An arginine on a helix stood out at this site on an oxidoreductase from Rhodobacterales, offering a positive charge beside a patch of leucine, isoleucine and alanine. The binder was a nanobody, numbered sequentially along its chain, as was the target. Every structure and outcome here was computed, and none came from a binding experiment.

Target: MSLLIVDTLPEALAPDTALAAIDLGAPELRIAFPAFSDGRGFSLASILRRAGYAGRLIASGDLIPDQYRMALRAGFDAVEVSADKAARCNWEGWLARNPLPAQSYQSRLRATA

Starting nanobody: QVQLQESGGGLVQAGGSLRLSCAASGSIDDIDAMGWYRQAPGKEREFVAGIAADIFTEYADSVKGRFTISRDNAKNTVYLQMNSLKPEDTAVYYCAVIDLKAFVKGSLGPENVDYWGQGTQVTVSS

Here is the predicted structure of the unmutated complex.
């Protein structure tokens, strides 16, 4: 799983987006995390993975380092935070102490056979 | 195998309310999406409402705003609260376990149902 630090967060699916509105053919989907206390994005990711979505999933928004393991378990390939958020939460310092798996979700599935 | 047991059907006057319940038992680890279908006399069985992960709901346009689906995951039970009932809502209501891929795609035809209940009659008198 990767950490992405951006100046401006890209457009992302709201965590309550209607399932039928989600393009399962997209190679990549972003799920918005409007607040770190909002767990709906983890539920949405888990449902998409259980339904067979094989593309890249990005958890984008107000995430804190403590949520890295939840994002990994939900099936995300990356966490995306603003540069301001990354600095405030010391995301880079946390990563230096907690190495991330480099593998994609699909590679992690094969590794856990 | 999954077994589905509906309850709560009956006769009610137009404008009234009913609450349907469906308890699932058996091989419960395969149950990710559940819902309700209905069949009026001479009609095809049609989707009414469905739910995944307690929070992702879908409704047929004809019931939106009047019906509410909810789920108790600890009991593997779904509920259908039916308010503002109309004579057009008269049907046999079937509990269903819906294929999760189909549910996510919005392909909610009865051919995408993995398990059916026995049905419960709802009759709305004018």
């Amino acid at each position: 799983m990767s950490l992405l630090i951006v100046d401006t967060l890209p457009e992302a699916l709201a965590p309550d987006t209607a399932l039928a509105a989600i393009d399962l053919g997209a190679p990549e989907l972003r799920i918005a995390f409007p607040a770190f206390s909002d767990g709906r994005g983890f539920s949405l990711a888990s449902i998409l993975r259980r339904a067979g979505y094989a593309g890249r999933l990005i958890a984008s928004g107000d995430l804190i380092p403590d949520q890295y393991r939840m994002a990994l378990r939900a099936g995300f390939d990356a966490v995306e935070v603003s540069a301001d958020k990354a600095a405030r939460c010391n995301w880079e310092g946390w990563l230096a102490r907690n190495p991330l798996p480099a593998q994609s979700y699909q590679s992690r599935l094969r590794a856990t056979a | 195998q999954v077994q589905l047991q509906e309850s709560g059907g009956g006769l009610v006057q137009a404008g009234g309310s009913l609450r349907l319940s469906c308890a699932a038992s058996g091989s419960i680890d395969d149950i990710d999406a559940m819902g309700w279908y209905r069949q009026a006399p001479g009609k095809e069985r049609e989707f009414v409402a469905g739910i995944a992960a307690d929070i992702f709901t879908e409704y047929a346009d004809s019931v939106k705003g009047r019906f509410t689906i909810s789920r108790d995951n600890a009991k593997n039970t779904v509920y259908l609260q039916m308010n503002s009932l109309k004579p057009e809502d008269t049907a046999v209501y079937y509990c269903a376990v819906i294929d999760l891929k189909a549910f996510v795609k919005g392909s909610l035809g009865p051919e995408n149902v993995d398990y059916w209940g026995q049905g419960t009659q709802v009759t709305v008198s004018s």

At the start, that arginine, Arg50, formed a salt bridge with the binder's Asp32 in CDR1, while CDR2 and CDR3 covered the neighboring surface. Each trial was compared with the parent, the best design up to that point.

## Trial 1

Phe56Glu/Lys101Arg changed the CDR2 ring that lay against target Leu19, Ser43, Leu44 and Ile47, and a CDR3 lysine touching target Ala51. The pair was predicted to be severely damaging. No reliable pose emerged. Burying a carboxylate among hydrophobic side chains was a plausible cause, though the arginine may have contributed.

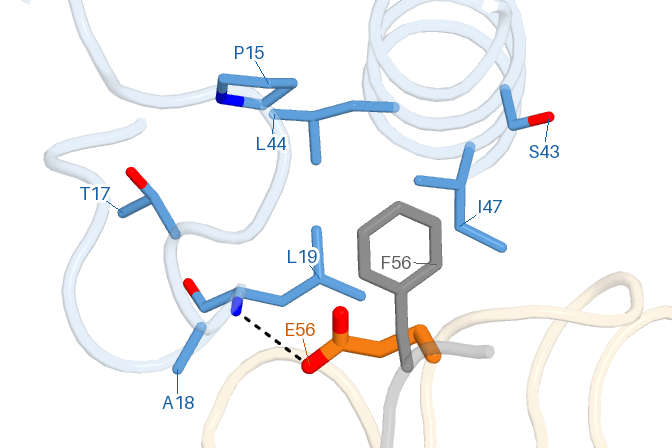
Phe56Glu near target Leu19, Ser43, Leu44 and Ile47, with the old side chain gray, the new one orange and target residues blue. Throughout, dashed lines are the polar contacts of just the one model drawn; a bond that most other predictions lack is treated as absent in the text.

## Trial 2

Ala53Trp/Ile55His altered CDR2, where the alanine grazed target Ile47 and the isoleucine rested on target Arg40. The predicted effect was strongly negative, and the model could not place the binder with confidence. Tryptophan may have been too bulky, or histidine too polar.

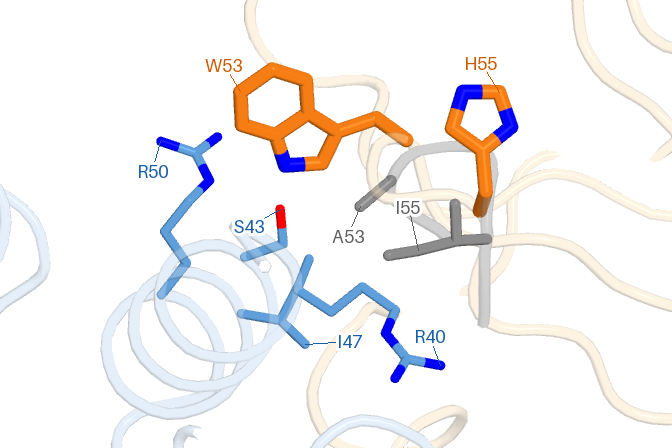
Ala53Trp/Ile55His overlaid on the parent's pose, with target Arg40, Ser43, Ile47 and Arg50.

## Trial 3

Lys101Leu/Gly109Lys replaced the lysine beside target Ala51 and a CDR3 glycine with no consistent target contact. The mutations were predicted to be tolerated, with essentially no change, and were not kept. Leu101 still touched Ala51, Lys109 found no steady partner, and binder Val104 gained contact with target Leu19. The Ala51 contact apparently did not need a charge.

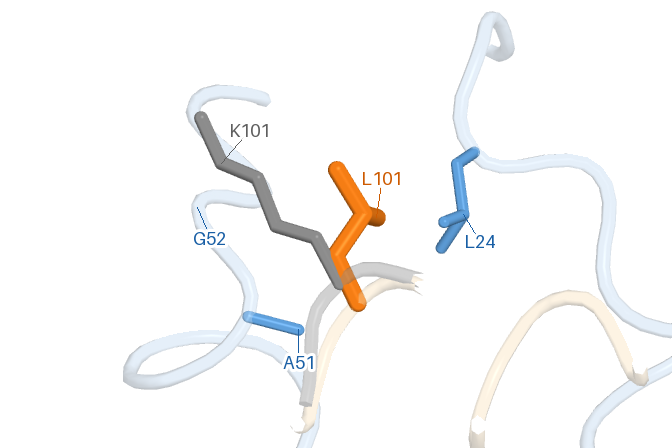
Lys101Leu beside target Leu24, Ala51 and Gly52.

## Trial 4

Ala53Gly/Val104Leu trimmed the alanine near target Ile47 and enlarged the CDR3 valine that met target Leu24 and Ala51. By the model, this variant was far less likely to bind. Its pose was uncertain, leaving open whether glycine loosened CDR2 or leucine fitted poorly.

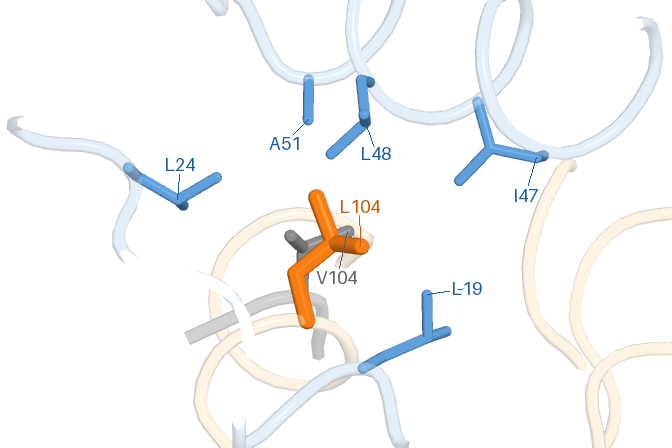
Val104Leu among target Leu19, Leu24, Ile47, Leu48 and Ala51.

## Trial 5

Ala52Val/Phe56Leu/Val104Met changed three hydrophobic binder residues. Ala52 had only brushed target Ile47, Phe56 had covered Leu19, Ser43, Leu44 and Ile47, and Val104 had met Leu24 and Ala51. The combination was predicted to be advantageous and became the parent.

Val52 now sat against Ile47, Leu56 kept Leu44 and Ile47, and Met104 spanned Leu19, Ile47 and Ala51. Binder Asp29 gained a salt bridge to target Arg50, Ile31 reached the same arginine, and Ile55 reached target Ser43. Closer packing around Ile47 may have seated the loops better, but no single mutation could take the credit.

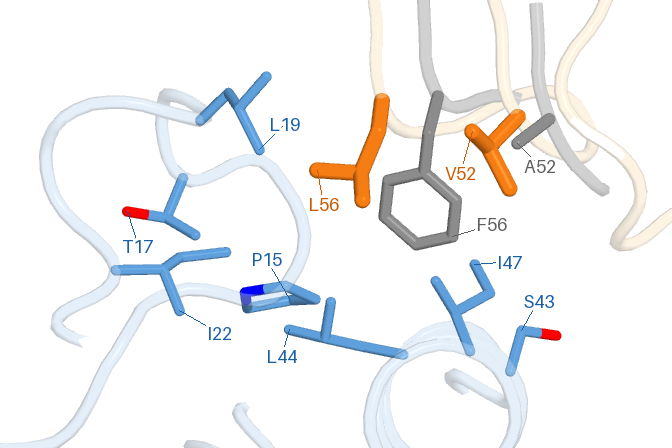
Phe56Leu and Ala52Val with target Leu19, Ser43, Leu44 and Ile47.

## Trial 6

Asp29Ala/Leu56Val/Phe103Leu shrank the aspartate paired with target Arg50, the leucine on target Leu44 and Ile47, and the CDR3 ring on target Leu19. A large negative effect was predicted, with no dependable pose. Removing a charge and hydrophobic surface together probably left too little to hold the binder in place.

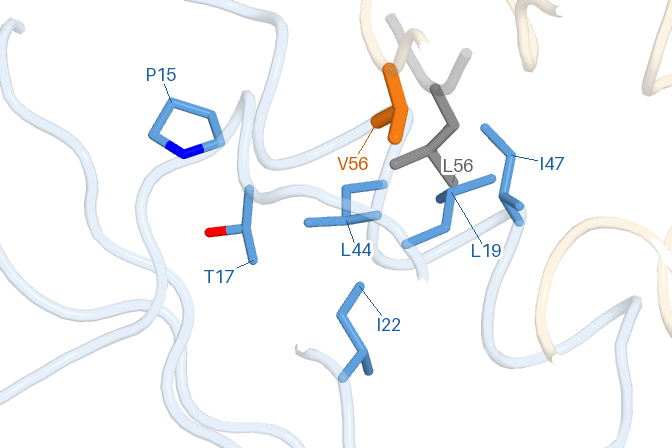
Leu56Val near target Leu19, Ile22, Leu44 and Ile47.

## Trial 7

In Asp29Glu/Leu100Arg/Phe103Tyr, the original residues had bridged to target Arg50, leaned on Arg50 and Ala51, and touched Leu19, respectively. The model judged the variant much less likely to bind and settled on no clear pose. Arg100 would have brought a positive charge close to target Arg50, one possible cause among the three changes.

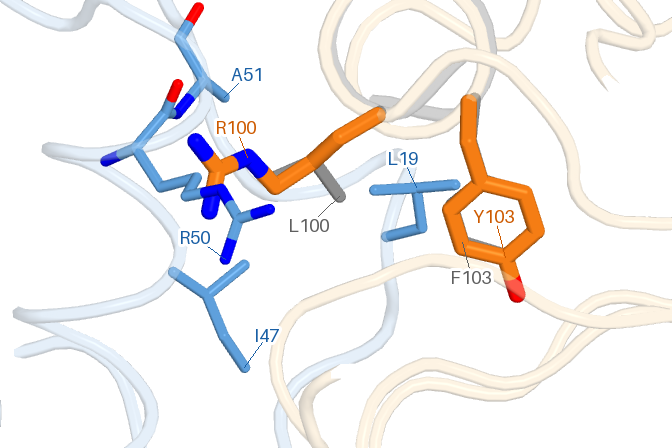
Leu100Arg and Phe103Tyr superimposed on the parent's pose, with target Leu19, Ile47, Arg50 and Ala51.

## Trial 8

Ile31Ala/Leu100Tyr/Phe103Gly replaced a CDR1 isoleucine touching target Ile47 and Arg50, the leucine on Arg50 and Ala51, and the ring on Leu19. These mutations were predicted to be highly damaging. Without a trustworthy pose, lost packing at binder positions 31 and 103 could not be separated from crowding at 100.

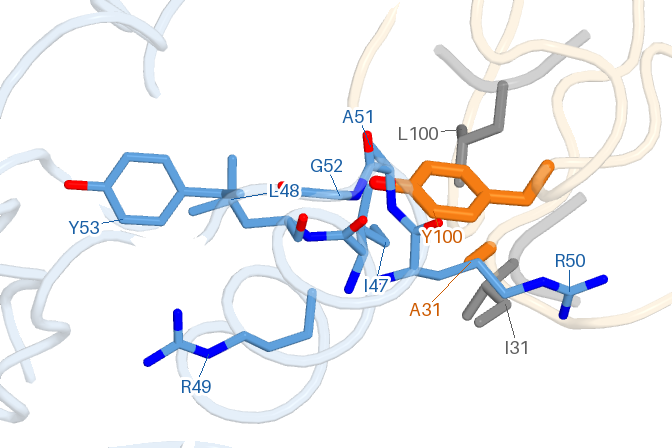
Leu100Tyr and Ile31Ala laid onto the parent's pose, near target Ile47, Arg50 and Ala51.

## Trial 9

Asp29Glu/Ile31Lys/Lys105Phe altered the two CDR1 residues contacting target Arg50, along with a CDR3 lysine that skimmed target Leu24. The predicted effect was sharply negative, and the binder's placement was unresolved. Lys31 may have been unsuited to a spot between hydrophobic Ile47 and positive Arg50 on the target.

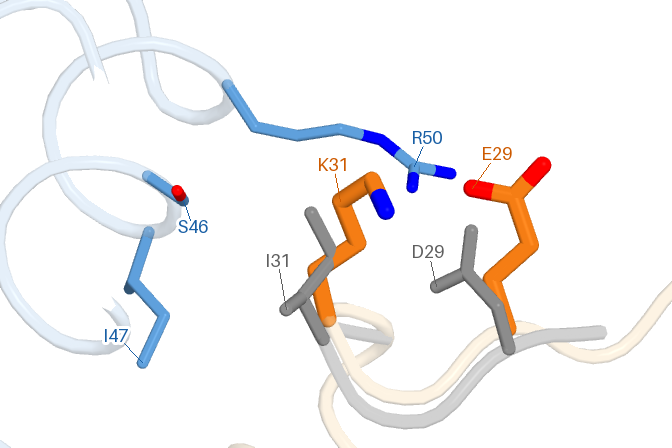
Ile31Lys and Asp29Glu overlaid on the parent's pose, beside target Ser46, Ile47 and Arg50.

## Trial 10

Asp29Glu/Leu100Ile/Phe103Leu made conservative changes to residues touching target Arg50, Arg50 and Ala51, and Leu19, respectively. The variant was far less likely to bind, by the model.

Glu29 held no steady contact, Ile100 kept only Ala51, and Leu103 scarcely reached Leu19. Binder Asp32 gained packing against Arg50, but Ile31 lost it and Ile55 left target Ser43. Side-chain length and branching seemed to matter even when chemical character was preserved.

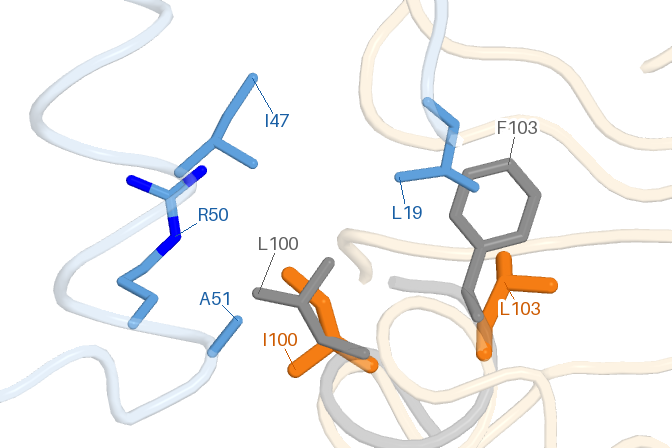
Leu100Ile and Phe103Leu with target Leu19, Ile47, Arg50 and Ala51.

## Trial 11

Leu56Phe/Met104Ile restored the ring where leucine touched target Leu44 and Ile47, and replaced the methionine spanning target Leu19, Ile47 and Ala51. The pair was predicted to be damaging.

Phe56 added target Asp16 and Leu19, and binder Leu100 reached Ile47. However, Ile104 retained only Leu19, and binder Ile55 lost target Ser43, Leu44 and Ile47. The ring may have displaced its neighbor from the helix, while isoleucine lacked methionine's reach.

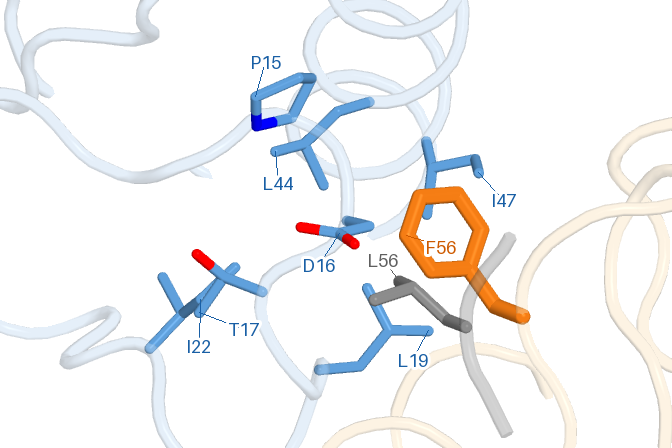
Leu56Phe near target Asp16, Leu19, Leu44 and Ile47.

## Trial 12

Val52Leu/Leu100Phe enlarged the binder residues lying against target Ile47 and against target Arg50 and Ala51. The predicted effect was very negative, and no credible pose was found. Either larger side chain could have held the binder away from the helix.

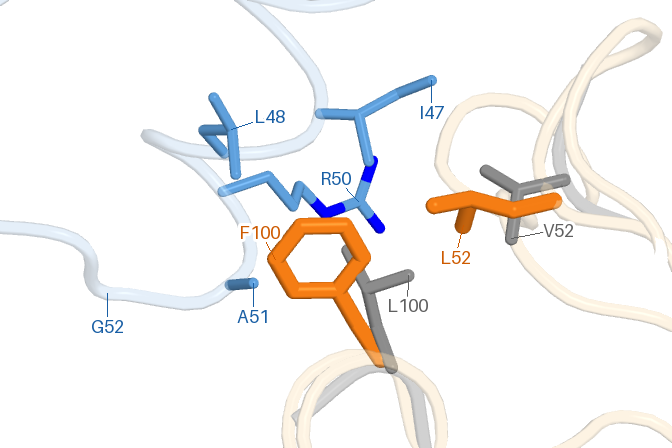
Leu100Phe and Val52Leu placed on the parent's pose, with target Ile47, Leu48, Arg50 and Ala51.

## Trial 13

Met104Ile/Leu108Gly changed the methionine on target Leu19, Ile47 and Ala51, and a CDR3 leucine without a regular target partner. By the model, binding became less likely.

Ile104 touched target Leu24 and Ala51, as the starting valine had, and Gly108 made no lasting contact. Binder Leu56 traded Ile47 for Leu19, and Glu58 hydrogen-bonded to the backbone of target Ala20, but Asp29 and Ile31 both lost Arg50. Together with trial 11, this suggested that isoleucine served less well than methionine, though neither trial tested it alone.

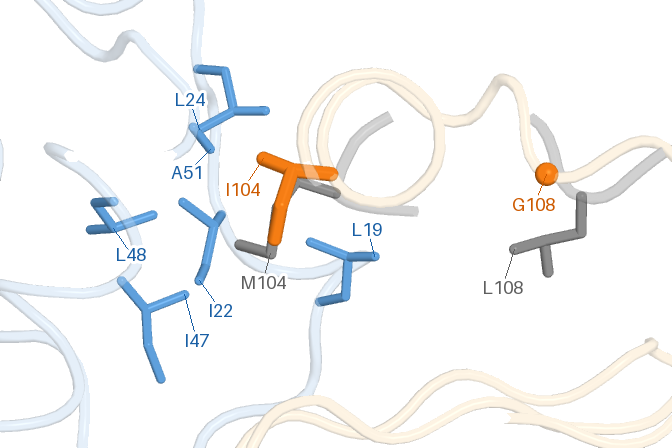
Met104Ile and Leu108Gly, with target Leu19, Leu24, Ile47 and Ala51.

## Trial 14

Lys101Leu/Met104Tyr replaced the lysine on target Ala51 and the methionine across target Leu19, Ile47 and Ala51. The model predicted severe damage and gave no firm pose. Since Lys101Leu had been tolerated in trial 3, albeit in another background, the rigid, bulky tyrosine was the likelier cause.

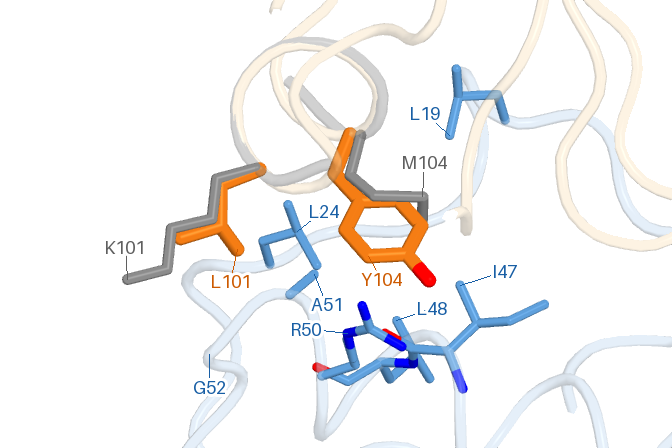
Met104Tyr and Lys101Leu superimposed on the parent's pose, near target Leu19, Leu24, Ile47 and Ala51.

## Trial 15

Ile31Leu/Leu56Ile swapped isomers at one binder position touching target Ile47 and Arg50 and another touching target Leu44 and Ile47. The predicted effect was positive, and the variant became the parent.

Leu31 had no stable target contact, while Ile56 lay against Leu19 and Leu44. Binder Asp29 now only grazed Arg50. These contacts did not explain the gain.

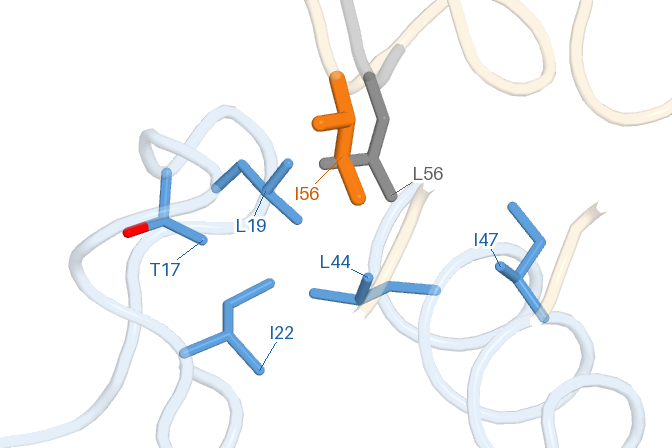
Leu56Ile beside target Leu19, Ile22, Leu44 and Ile47.

## Trial 16

Asp29Gly/Ile55Tyr/Ile56Leu removed that lightly engaged aspartate and changed two CDR2 isoleucines. Ile55 had lain along target Arg40, Ser43, Leu44 and Ile47, and Ile56 against Leu19 and Leu44. The set was predicted to be damaging.

Gly29 had no steady partner, and Leu56 touched Leu19 and Ile47. Tyr55 hydrogen-bonded to the backbone of Arg40 and Leu44 but kept its packing only with Arg40. The new bonds may not have repaid the lost packing, and removing the aspartate may have added to the cost.

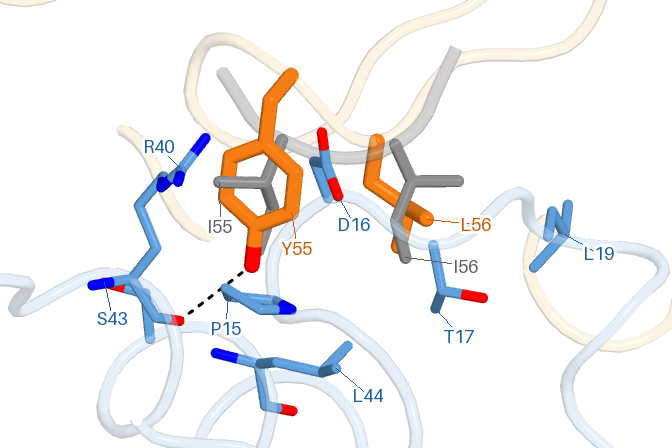
Ile55Tyr and Ile56Leu with target Leu19, Arg40, Ser43 and Leu44.

## Trial 17

Asp32Glu/Ile55Gln lengthened the acid paired with target Arg50 and put an amide in place of the isoleucine along target Arg40, Ser43, Leu44 and Ile47. This design was less likely to bind, according to the model.

Glu32 preserved the salt bridge. Gln55 hydrogen-bonded to the backbone of target Pro15 and Arg40, but its packing was confined to Arg40. As with tyrosine, polar contacts appeared to be a poor exchange for hydrophobic cover of the helix.

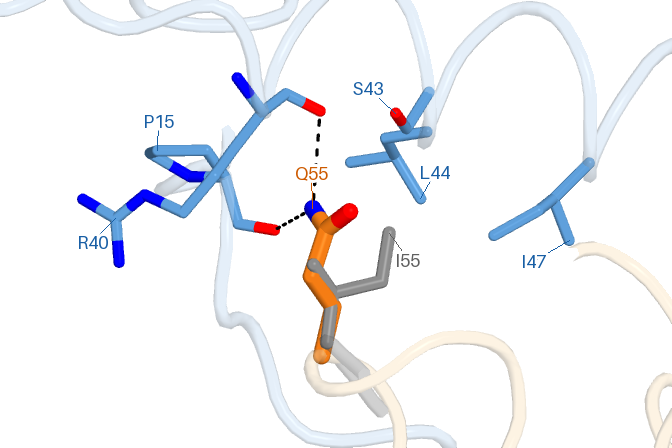
Ile55Gln near target Pro15, Arg40, Ser43, Leu44 and Ile47.

## Trial 18

Lys101Arg/Phe103Trp enlarged the CDR3 residues touching target Ala51 and Leu19, respectively. The predicted effect was strongly negative.

Both new residues kept those partners, and binder Met104 gained target Leu24, but binder Ile55 lost target Ser43, Leu44 and Ile47. Extra bulk in CDR3 may have tilted the nanobody enough to lift CDR2 from the helix.

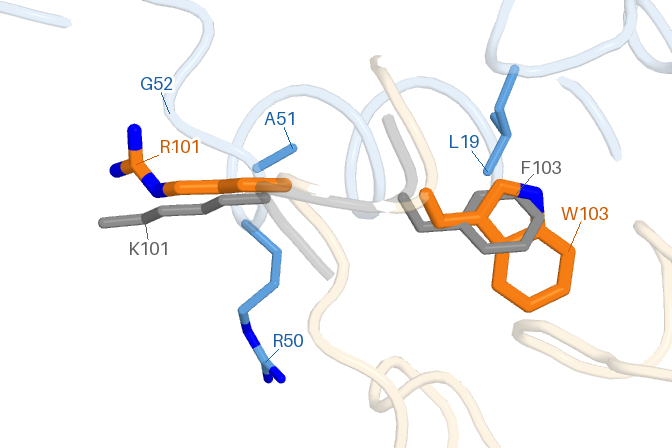
Lys101Arg and Phe103Trp beside target Leu19, Arg50, Ala51 and Gly52.

## Trial 19

Ile55Leu/Ile56Leu changed the branching of the CDR2 residue along target Arg40, Ser43, Leu44 and Ile47, and of its neighbor on Leu19 and Leu44. The pair was predicted to be advantageous and was kept.

Leu55 retained Arg40, Ser43 and Leu44, while Leu56 covered Leu44 and Ile47. In this design, binder Asp29 again formed its salt bridge with target Arg50, and Leu31 touched Ser46 and Arg50. The two leucines may have shared the helix surface in a way that also seated CDR1 better.

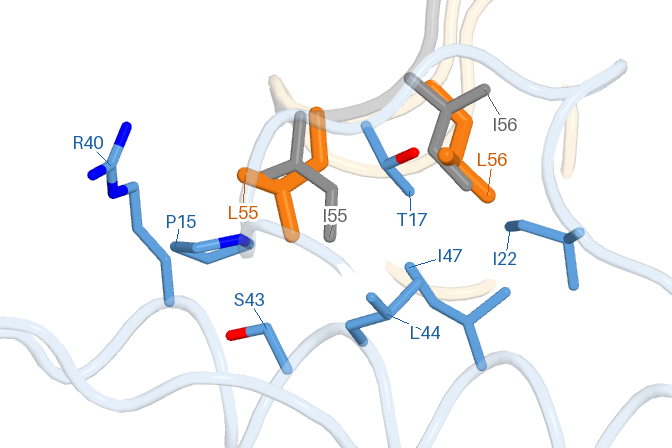
Ile55Leu and Ile56Leu with target Arg40, Ser43, Leu44 and Ile47.

## The resulting design

The best design overall came from trial 19 and carried Ile31Leu/Ala52Val/Ile55Leu/Phe56Leu/Val104Met. By the model, it was far more likely to bind than the starting nanobody, although its interface was predicted with only moderate confidence.

Final nanobody: QVQLQESGGGLVQAGGSLRLSCAASGSIDDLDAMGWYRQAPGKEREFVAGIVADLLTEYADSVKGRFTISRDNAKNTVYLQMNSLKPEDTAVYYCAVIDLKAFMKGSLGPENVDYWGQGTQVTVSS

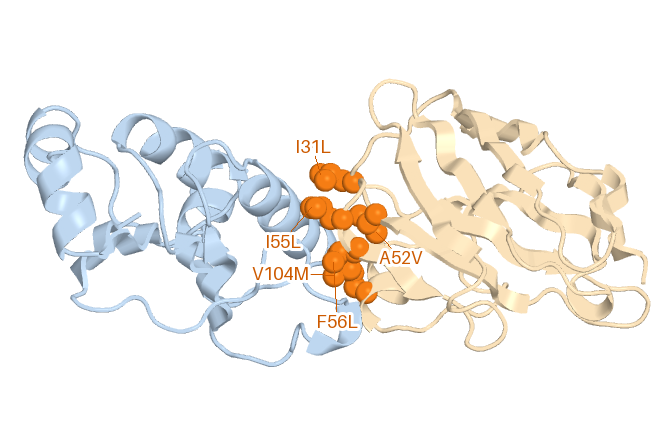
The whole final complex, with the target pale blue, the binder pale orange and side chains that differ from the start as orange spheres.

## What the target wants

The predictions favored acidic side chains around target Arg50 and closely fitting hydrophobic ones across the neighboring patch. Binder Asp29 and Asp32 supplied the salt bridges, with Leu31 and Leu100 against the same arginine. In CDR2, the preferred residues were aliphatic: Val52 on target Ile47, Leu55 along Arg40, Ser43 and Leu44, and Leu56 on Leu44 and Ile47. In CDR3, they were Phe103 on target Leu19 and a long, flexible Met104 across Leu19, Ile47 and Ala51. Binder position 101 appeared to accept lysine or leucine against Ala51.

The predictions disfavored designs with positive charges at binder positions 31 or 100, an acid at 56, polar groups at 55, or added bulk at 53, 100 or 103. Every variant that replaced Asp29, Leu100 or Phe103 fared worse. Because mutations always came in groups, these preferences remained inferences, but the computed outcomes repeatedly favored keeping CDR2 against the helix and acids beside target Arg50 over gaining new hydrogen bonds.